User: The target is the cyanophage baseplate Pam3 plug gp18 domain-containing protein, and the binder is an antibody Fv. How does the starting design sit on it?

Target sequence: MGISTIPLRAIASQSVNVILAGQPCTIDLRQRGGRQYLSLSLNGTPICQGVLLVNRSAIVRAAYTGFIGDIAVIDTQGDDAPEYTGWGTRWFLAFNDAV

Starting design: VH: QVQLQESGPGLVKPSETLSLTCTVSGGGSDVSKLDWGWIRQPPGKGLEWIGSIDKSGSTNYNPSLKSRVTISVDTSKNQFSLKMNSMTAADTAVYYCARLFEVQLKIEITGKNILVAYWGQGTLVTVSS VL: QSALTQPPSVSGAPGQRVAISCTGSSALIGPEMYVHWYQQLPRTAPKLLIYGNDQRLSGVPDRFSGSQSGTSASLVITGLQPEDEADYFCQSTDKNTGGLVFGTGTKVTVL

The two are predicted to dock like this:
């Protein structure tokens, strides 16, 4: 059981390849209308696409996807949606393998 | 989860061609969208990378083996394969198919950093007259 | 190919600390090149243990840790347990060729 942080750059759009609970994943972040949206794929298969990021809300809700765990944004300085300039300082993308 | 299973002959005569196939199953995986490799391990010895094929179809081979190695993908069967010509006794080893994964953990790192995310069970290939 | 050198064996009693070094050229280990670690239990395929120098896979005990400095990387096992007895391999990507290079391997023996 564990929570880990997914490393992100403080830029508007990015793609990050990480291993989450033994699962090779690609996380895409895109900026639209001042907001950050997340897409997740596992071994090339989409798990979720274009999910609007808000603070502390589970992103995958894994019951039907076969994905182990879930992802959420953590605001360390308030209760606001993430802004890309604050990735890695104020907002963090967390993975929890216990869900 | 993605599962990998090697298949092919366990015995090959010297000078002949080894042909191995890796069947990819589970996890909804599509062989054409991912990176794959072959790795071998002589009995009681270390691991040697043979070669890789990426999702664009580009291959990269160990320079010491390059002249005799071909890796290919069969999308219709969700398989990838290894052919190695001119086998000798020195090629006796357990052969693993592998799911390769390029990682990016730090913003400043732009070079390729590849790991083996999944290994097949391995198949022993013996080269004997 | 260039080599990643590991000690052939290390040993320790249960509860003790062991360290496995992995050294190579600047084309194999350095600021731009991650080191990954694999555990190979007897008669099994290797499995990924630590990647990106220090990132433990989920389910790997926190007594396993990795680090990298200069052209050297290290895997440390604290609180050594009998189930840790295995072969351990480091691995990186050659900066010049893009090929995978495995370390020479280290057998960990639990006394």
């Amino acid at each position: 059981m564990g929570i880990s942080t997914i490393p992100l750059r403080a830029i508007a759009s990015q793609s990050v390849n990480v291993i989450l609970a033994g699962q090779p994943c690609t996380i895409d972040l895109r900026q639209r209308g001042g907001r950050q949206y997340l897409s997740l794929s596992l071994n090339g298969t989409p798990i979720c696409q274009g999910v609007l990021l808000v603070n502390r809300s589970a992103i995958v809700r894994a019951a039907y996807t076969g994905f182990i765990g879930d992802i959420a944004v953590i605001d360390t300085q308030g209760d606001d949606a993430p802004e890309y300039t604050g990735w890695g300082t104020r907002w963090f993308l967390a993975f929890n393998d216990a869900v | 989860q993605v599962q990998l299973q090697e298949s092919g002959p366990g015995l090959v005569k010297p000078s002949e061609t080894l042909s191995l196939t890796c069947t990819v199953s589970g996890g909804g995986s599509d062989v054409s969208k991912l990176d794959w490799g072959w790795i071998r391990q002589p009995p009681g010895k270390g691991l040697e990378w043979i070669g890789s094929i990426d999702k664009s179809g580009s291959t990269n081979y160990n320079p010491s083996l390059k002249s005799r190695v071909t890796i290919s993908v069969d999308t219709s069967k969700n398989q990838f394969s290894l052919k190695m010509n001119s086998m000798t006794a020195a090629d006796t080893a357990v052969y693993y198919c592998a799911r390769l994964f390029e990682v990016q953990l730090k913003i400043e790192i732009t070079g390729k950093n590849i790991l083996v995310a999944y290994w097949g069970q391995g198949t022993l290939v013996t080269v004997s007259s | 190919q260039s080599a990643l050198t590991q000690p052939p064996s290390v040993s320790g009693a249960p509860g003790q600390r062991v360290a496995i070094s992995c050294t190579g050229s600047s084309a194999l280990i350095g600021p731009e090149m991650y080191v990954h670690w694999y555990q190979q239990l007897p008669r099994t395929a290797p499995k990924l243990l630590i990647y990106g120098n220090d990132q433990r896979l989920s389910g790997v005990p926190d007594r396993f840790s990795g680090s990298q400095s200069g052209t050297s990387a290290s895997l440390v096992i604290t609180g050594l347990q009998p189930e840790d007895e295995a072969d351990y391999f480091c691995q990186s990507t050659d900066k010049n060729t893009g090929g995978l290079v495995f370390g020479t391997g280290t057998k960990v023996t639990v006394l």

Model: The prediction cannot place it reliably, so there are no starting contacts to describe. Every structure here, like every gain, loss or tie, is computed rather than measured. HC and LC mark the antibody's heavy and light chains, and numbering runs sequentially along each chain. Each candidate is made from the best design so far, the incumbent, and compared with it.

User: What does HC F101M do?

Model: It replaces an aromatic ring in CDR-H3, whose partners are unknown, with a flexible methionine. The candidate ranks lower, and the starting design remains the incumbent. Its placement is uncertain too, so contacts cannot explain the drop.

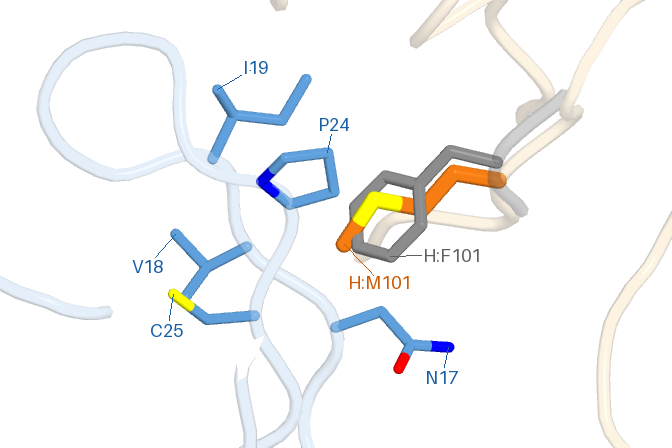
HC F101M is shown with the old side chain in gray, the new one in orange, and target N17, V18, I19, P24 and C25 in blue. Here and below, any dashes link polar atoms that lie close in one sampled model; the text counts only contacts that most of the models share.

User: And HC L34M?

Model: This CDR-H1 leucine, also without assignable contacts, becomes an unbranched residue of similar size. Predicted affinity is lower, so leucine stays. No dependable structure emerges to show why.

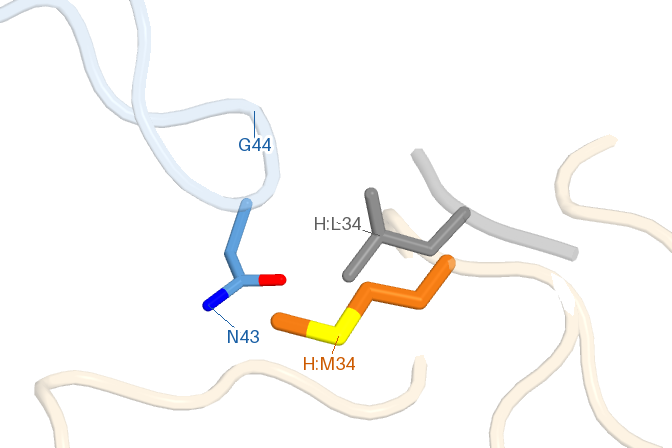
HC L34M appears beside target N43 and G44.

User: What about HC V103Q?

Model: A small hydrophobic residue in CDR-H3, with no established partner, becomes longer and polar. The candidate scores below the incumbent and is dropped. Its position on the target is unresolved, as is the cause.

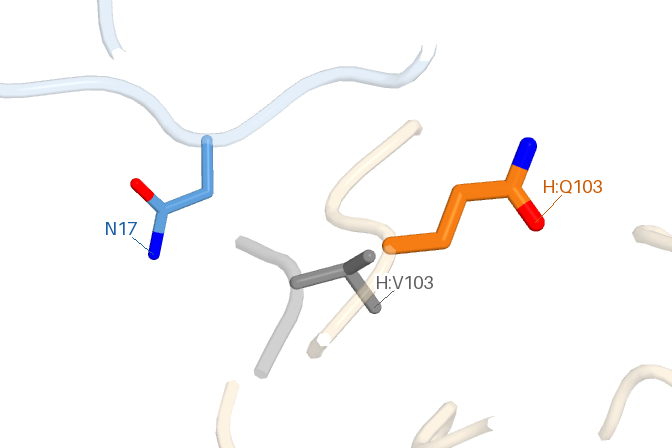
HC V103Q is drawn with target N17.

User: What happens with HC A117I and LC Y51L together?

Model: A CDR-H3 alanine grows and a framework tyrosine loses its ring, neither having known contacts. The pair ranks higher and becomes the incumbent. The antibody now takes a well-defined position, with HC I117 against target P24 and LC L51 grazing target I19. Isoleucine plausibly covers the proline ring better than alanine can, but the two mutations' contributions cannot be separated.

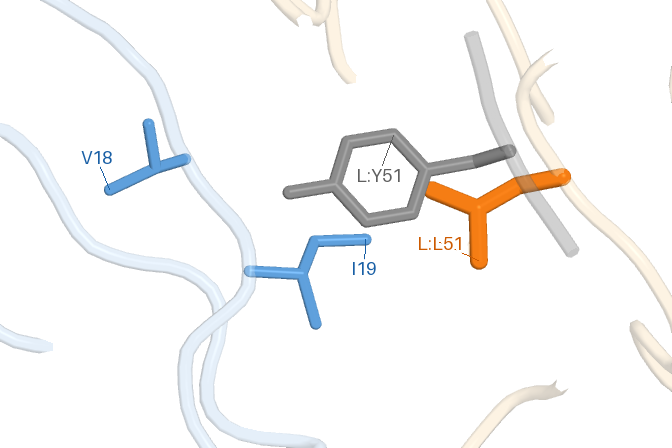
LC Y51L is shown near target V18 and I19.

User: How do HC S29D, F101Y and L115F fare?

Model: HC S29 skims target N43 and T45, HC F101 nestles among target N17, V18, I19 and P24, and HC L115 rests on target I19. Predicted affinity is far lower, and all three mutations are discarded. The model no longer settles on a placement. Extra bulk around target I19 may crowd the interface, though the new charge could also matter.

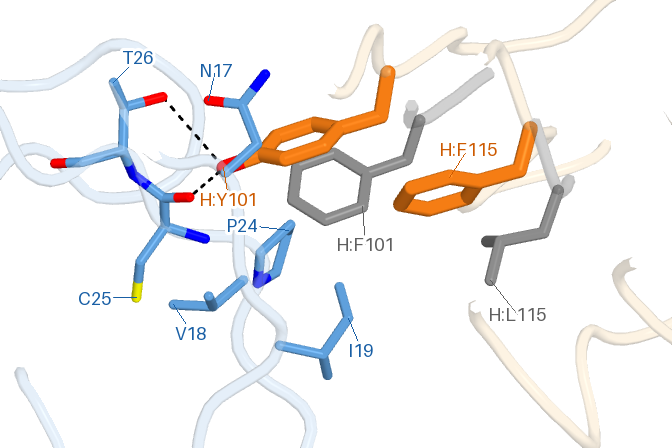
HC F101Y and L115F appear with target N17, V18, I19 and P24.

User: And HC G28L, F101V and V103I?

Model: HC G28 lightly touches target T45, HC V103 brushes target N17, and HC F101 covers the patch around target I19 and P24. This candidate ranks far lower, leaving the incumbent in place. Its contacts cannot be trusted. Valine may be too small to fill the ring's space, but it is only one of three suspects.

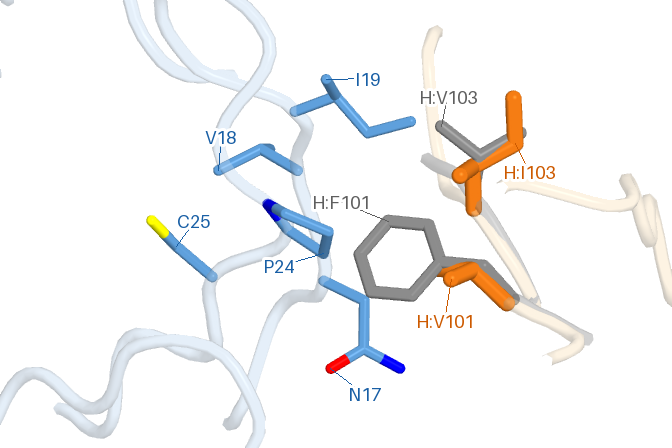
HC F101V and V103I are shown by target N17, V18, I19 and P24.

User: What does HC F101R do alone?

Model: It puts a long, positively charged side chain where the ring meets target N17, V18, I19 and P24. It scores far below the incumbent and is rejected. The placement becomes uncertain, probably because this largely hydrophobic patch offers little to compensate for burying a charge.

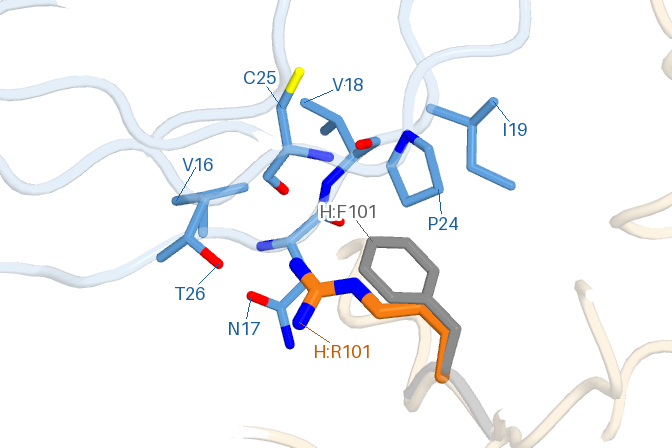
HC F101R is overlaid on the earlier design's pose, with target N17, V18, I19 and P24.

User: What about HC Q104N?

Model: HC Q104 in CDR-H3 lies against target V16 and N17, and hydrogen bonds to the backbone of N17 through both its own backbone and its side chain. Shortening it by one carbon gives higher predicted affinity, and the mutation is carried forward. Asparagine keeps the same contacts, so they do not explain the gain. A shorter amide may give up less freedom when it bonds to the target strand.

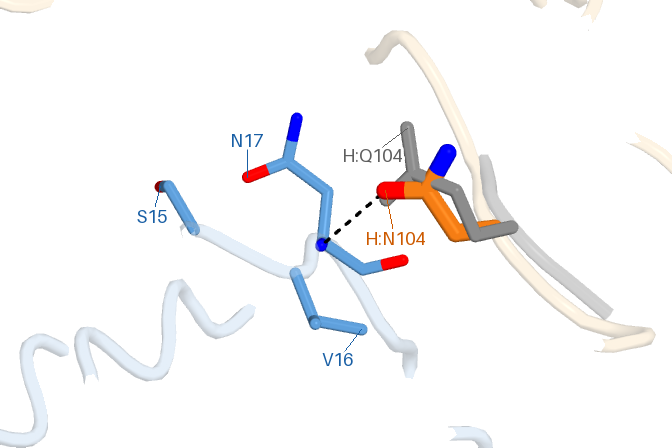
HC Q104N is drawn alongside target S15, V16 and N17.

User: How about HC G27S, I117V and Y118F?

Model: HC G27 just reaches target T45, while HC I117 and Y118 both press on target P24. The combination ranks lower and is not kept. All three replacements retain those partners. Trimming a methyl group and a hydroxyl might loosen the fit, or serine might restrict the loop, but the contacts single out no cause.

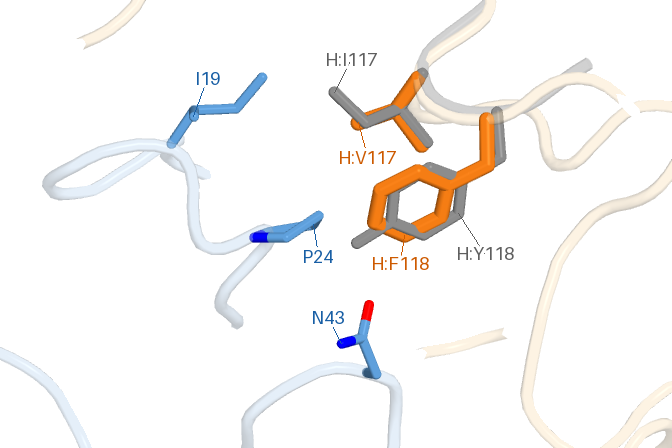
HC Y118F and I117V appear with target I19, P24 and N43.

User: What comes of HC L34S?

Model: In the incumbent, HC L34 leans on target N43. With serine, predicted affinity is far lower, so leucine is retained. The complex loses its clear arrangement, which suggests that a small polar group cannot supply leucine's packing, whether against the target or within the antibody.

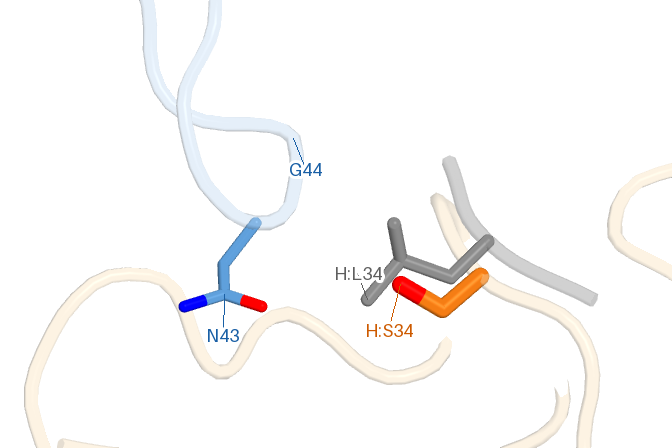
HC L34S is shown next to target N43 and G44.

User: And HC I107L with I117T?

Model: HC I107 in CDR-H3 contacts target L8 and R9, and HC I117 sits on target P24. The candidate ranks about level with the incumbent, which stays. HC L107 also reaches target P7, HC T117 still meets target P24, and HC Y118 gains packing against target N43. The mutations may offset each other or both be neutral; either way, added contacts need not raise predicted affinity.

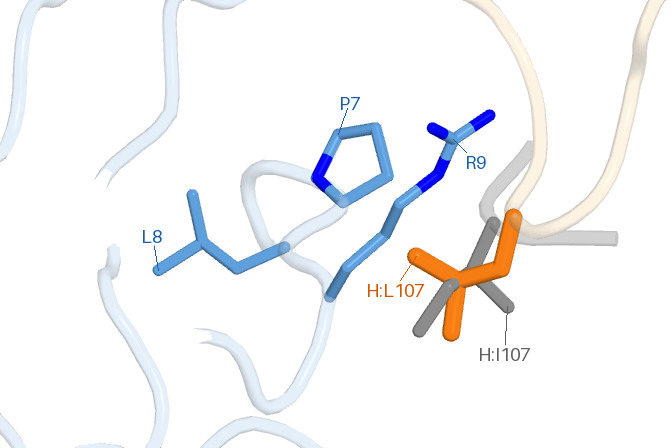
HC I107L is drawn with target P7, L8 and R9.

User: What do HC G27R, L34V and N104L do?

Model: HC G27 grazes target T45, HC L34 rests on target N43, and HC N104 lies along target V16 and N17, hydrogen bonding to the latter. The candidate scores far below the incumbent and is set aside. It has no reliable placement. Leucine cannot make asparagine's side-chain hydrogen bond, a plausible cost, although the shorter valine or bulky arginine could contribute.

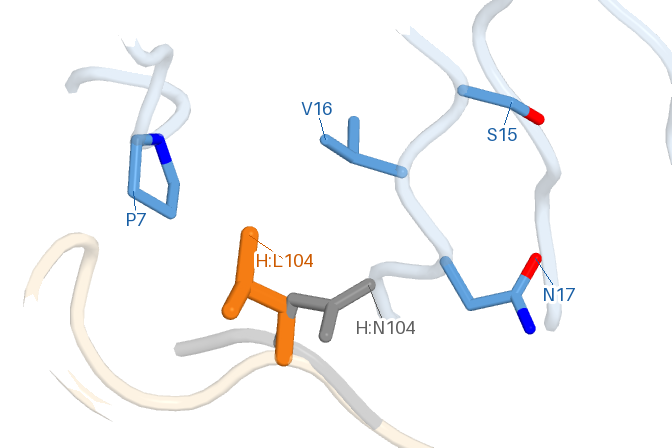
HC N104L appears among target P7, S15, V16 and N17.

User: What about HC I107V with LC L51Y and L57M?

Model: HC I107 meets target L8 and R9. LC L51 only brushes target I19, and LC L57 in CDR-L2 skims target I19 and G22. Predicted affinity is higher, making this the incumbent and restoring the original LC tyrosine. HC V107 contacts target P7, L8 and R9, and LC Y51 and M57 both settle against target I19, while LC S58 loses contact with target A21. Better enclosure of target I19 is a likely benefit, though no mutation is isolated. The reversion also suggests that LC Y51L is unnecessary for a defined placement.

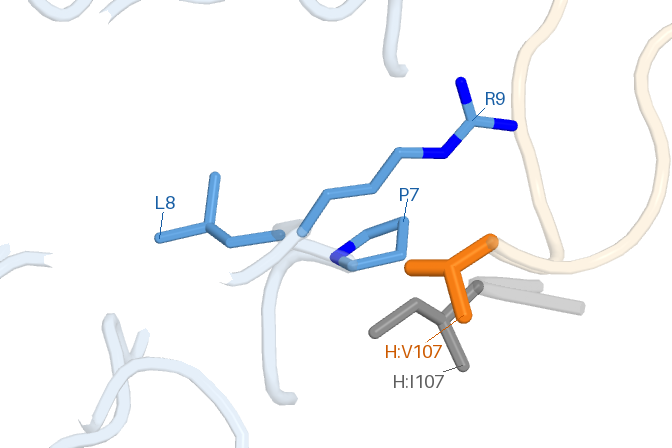
HC I107V is shown beside target P7, L8 and R9.

User: How do HC N104F and V107L fare?

Model: HC N104 touches target V16 and bonds to target N17, while HC V107 lies on target P7, L8 and R9. The pair ranks far lower, and neither mutation is kept. The new contacts are uncertain. Since leucine at HC 107 is tolerated in an earlier combination, suspicion falls more on phenylalanine, which adds bulk and removes the hydrogen-bonding amide.

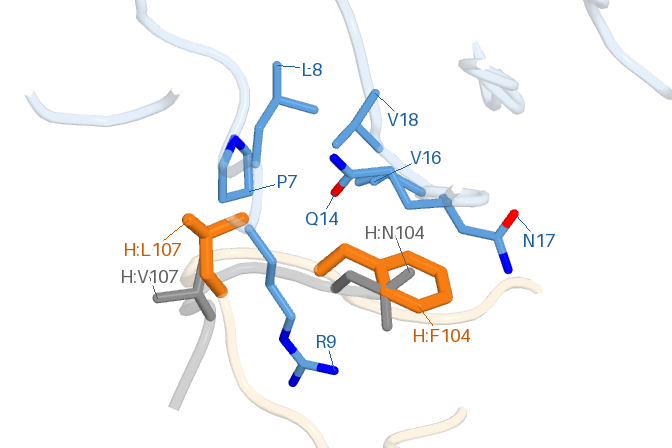
HC N104F and V107L are overlaid on the earlier design's pose, with target P7, L8, R9, V16 and N17.

User: What happens with HC F101W?

Model: The ring lying on target N17, V18, I19 and P24 becomes a larger double ring. Predicted affinity is far lower, and phenylalanine stays. The antibody is no longer placed with confidence. Being aromatic is apparently not enough, and tryptophan may overfill the space.

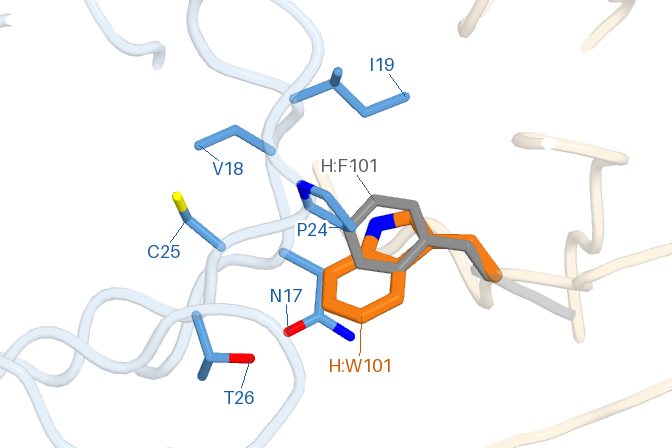
HC F101W is drawn with target N17, V18, I19 and P24.

User: And HC F101D?

Model: The same ring, on the same patch, gives way to a short acidic side chain. This scores far below the incumbent and is discarded. No clear binding arrangement remains. Aspartate probably both sacrifices hydrophobic packing and brings a charge that is costly to shield from water.

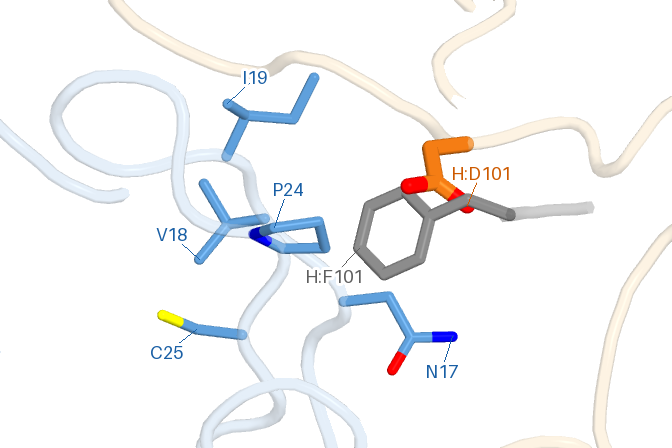
HC F101D appears near target N17, V18, I19 and P24.

User: What does HC E102D do?

Model: HC E102 in CDR-H3 hydrogen bonds to target N17 through its own backbone, and the mutation shortens its side chain while keeping the charge. The candidate ranks higher and becomes the incumbent. HC D102 makes the same bond, so the contacts leave the gain unexplained. Aspartate might favor the loop shape that presents this backbone to the target.

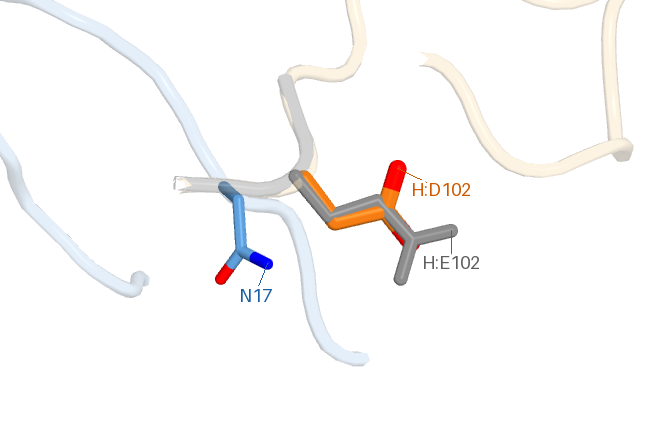
HC E102D is shown with target N17.

User: What about HC L34Q?

Model: The leucine resting on target N43 becomes a polar amide. Predicted affinity is far lower, and the incumbent stands. HC Q34 hydrogen bonds to the backbone of target N43 in place of the former packing. That bond seemingly fails to repay the lost hydrophobic fit and the cost of stripping water from the amide.

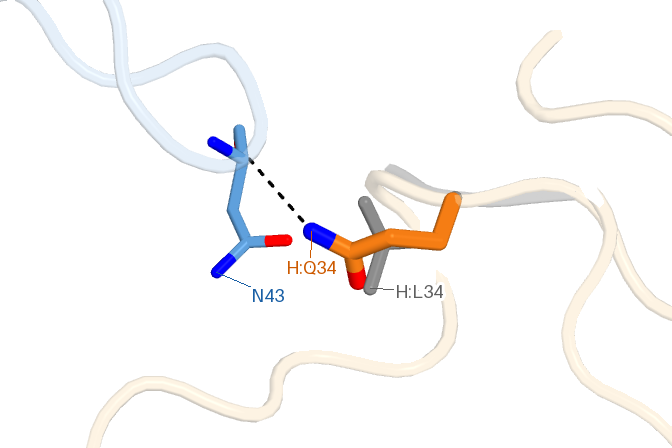
HC L34Q appears beside target N43, with the old binder overlaid on the new pose.

User: Which design is best overall?

Model: It is the one carrying HC E102D, Q104N, I107V and A117I, together with LC L57M. It ranks far higher than the starting design, and its interface is predicted with confidence.

Final design: VH: QVQLQESGPGLVKPSETLSLTCTVSGGGSDVSKLDWGWIRQPPGKGLEWIGSIDKSGSTNYNPSLKSRVTISVDTSKNQFSLKMNSMTAADTAVYYCARLFDVNLKVEITGKNILVIYWGQGTLVTVSS VL: QSALTQPPSVSGAPGQRVAISCTGSSALIGPEMYVHWYQQLPRTAPKLLIYGNDQRMSGVPDRFSGSQSGTSASLVITGLQPEDEADYFCQSTDKNTGGLVFGTGTKVTVL

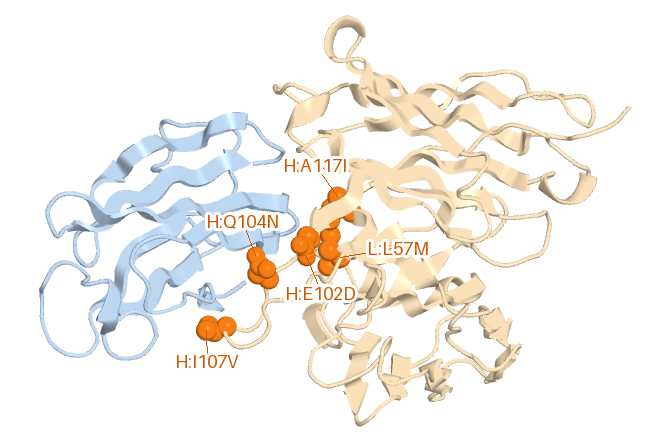
The whole final complex shows the target in pale blue and the binder in pale orange, with side chains that differ from the start as orange spheres.

User: What does this target want from a binder?

Model: The predictions favor closely fitted hydrophobic cover over target I19 and P24. Phenylalanine at HC 101 is central: methionine, arginine, tryptophan and aspartate each rank lower, as do combinations containing tyrosine or valine. Around it, HC L115, LC Y51 and LC M57 enclose target I19, while HC I117 and Y118 cover target P24.

At target N17, they favor short polar residues: aspartate at HC 102, bonding through its backbone, and asparagine at HC 104, bonding through backbone and side chain. The target loop from P7 to R9 appears more forgiving, accepting valine, isoleucine or, in one combination, leucine at HC 107.

Target N43 takes hydrogen bonds from HC R99 and Y118 and packing from HC V2 and L34. Although that partner is polar, leucine at HC 34 scores above methionine, serine and glutamine.

The predictions argue against charge or a different size at HC 101, polar residues at HC 34 and, less certainly, hydrophobic replacements at HC 104. They favor preserving the hydrophobic fit and making modest adjustments around the existing hydrogen bonds.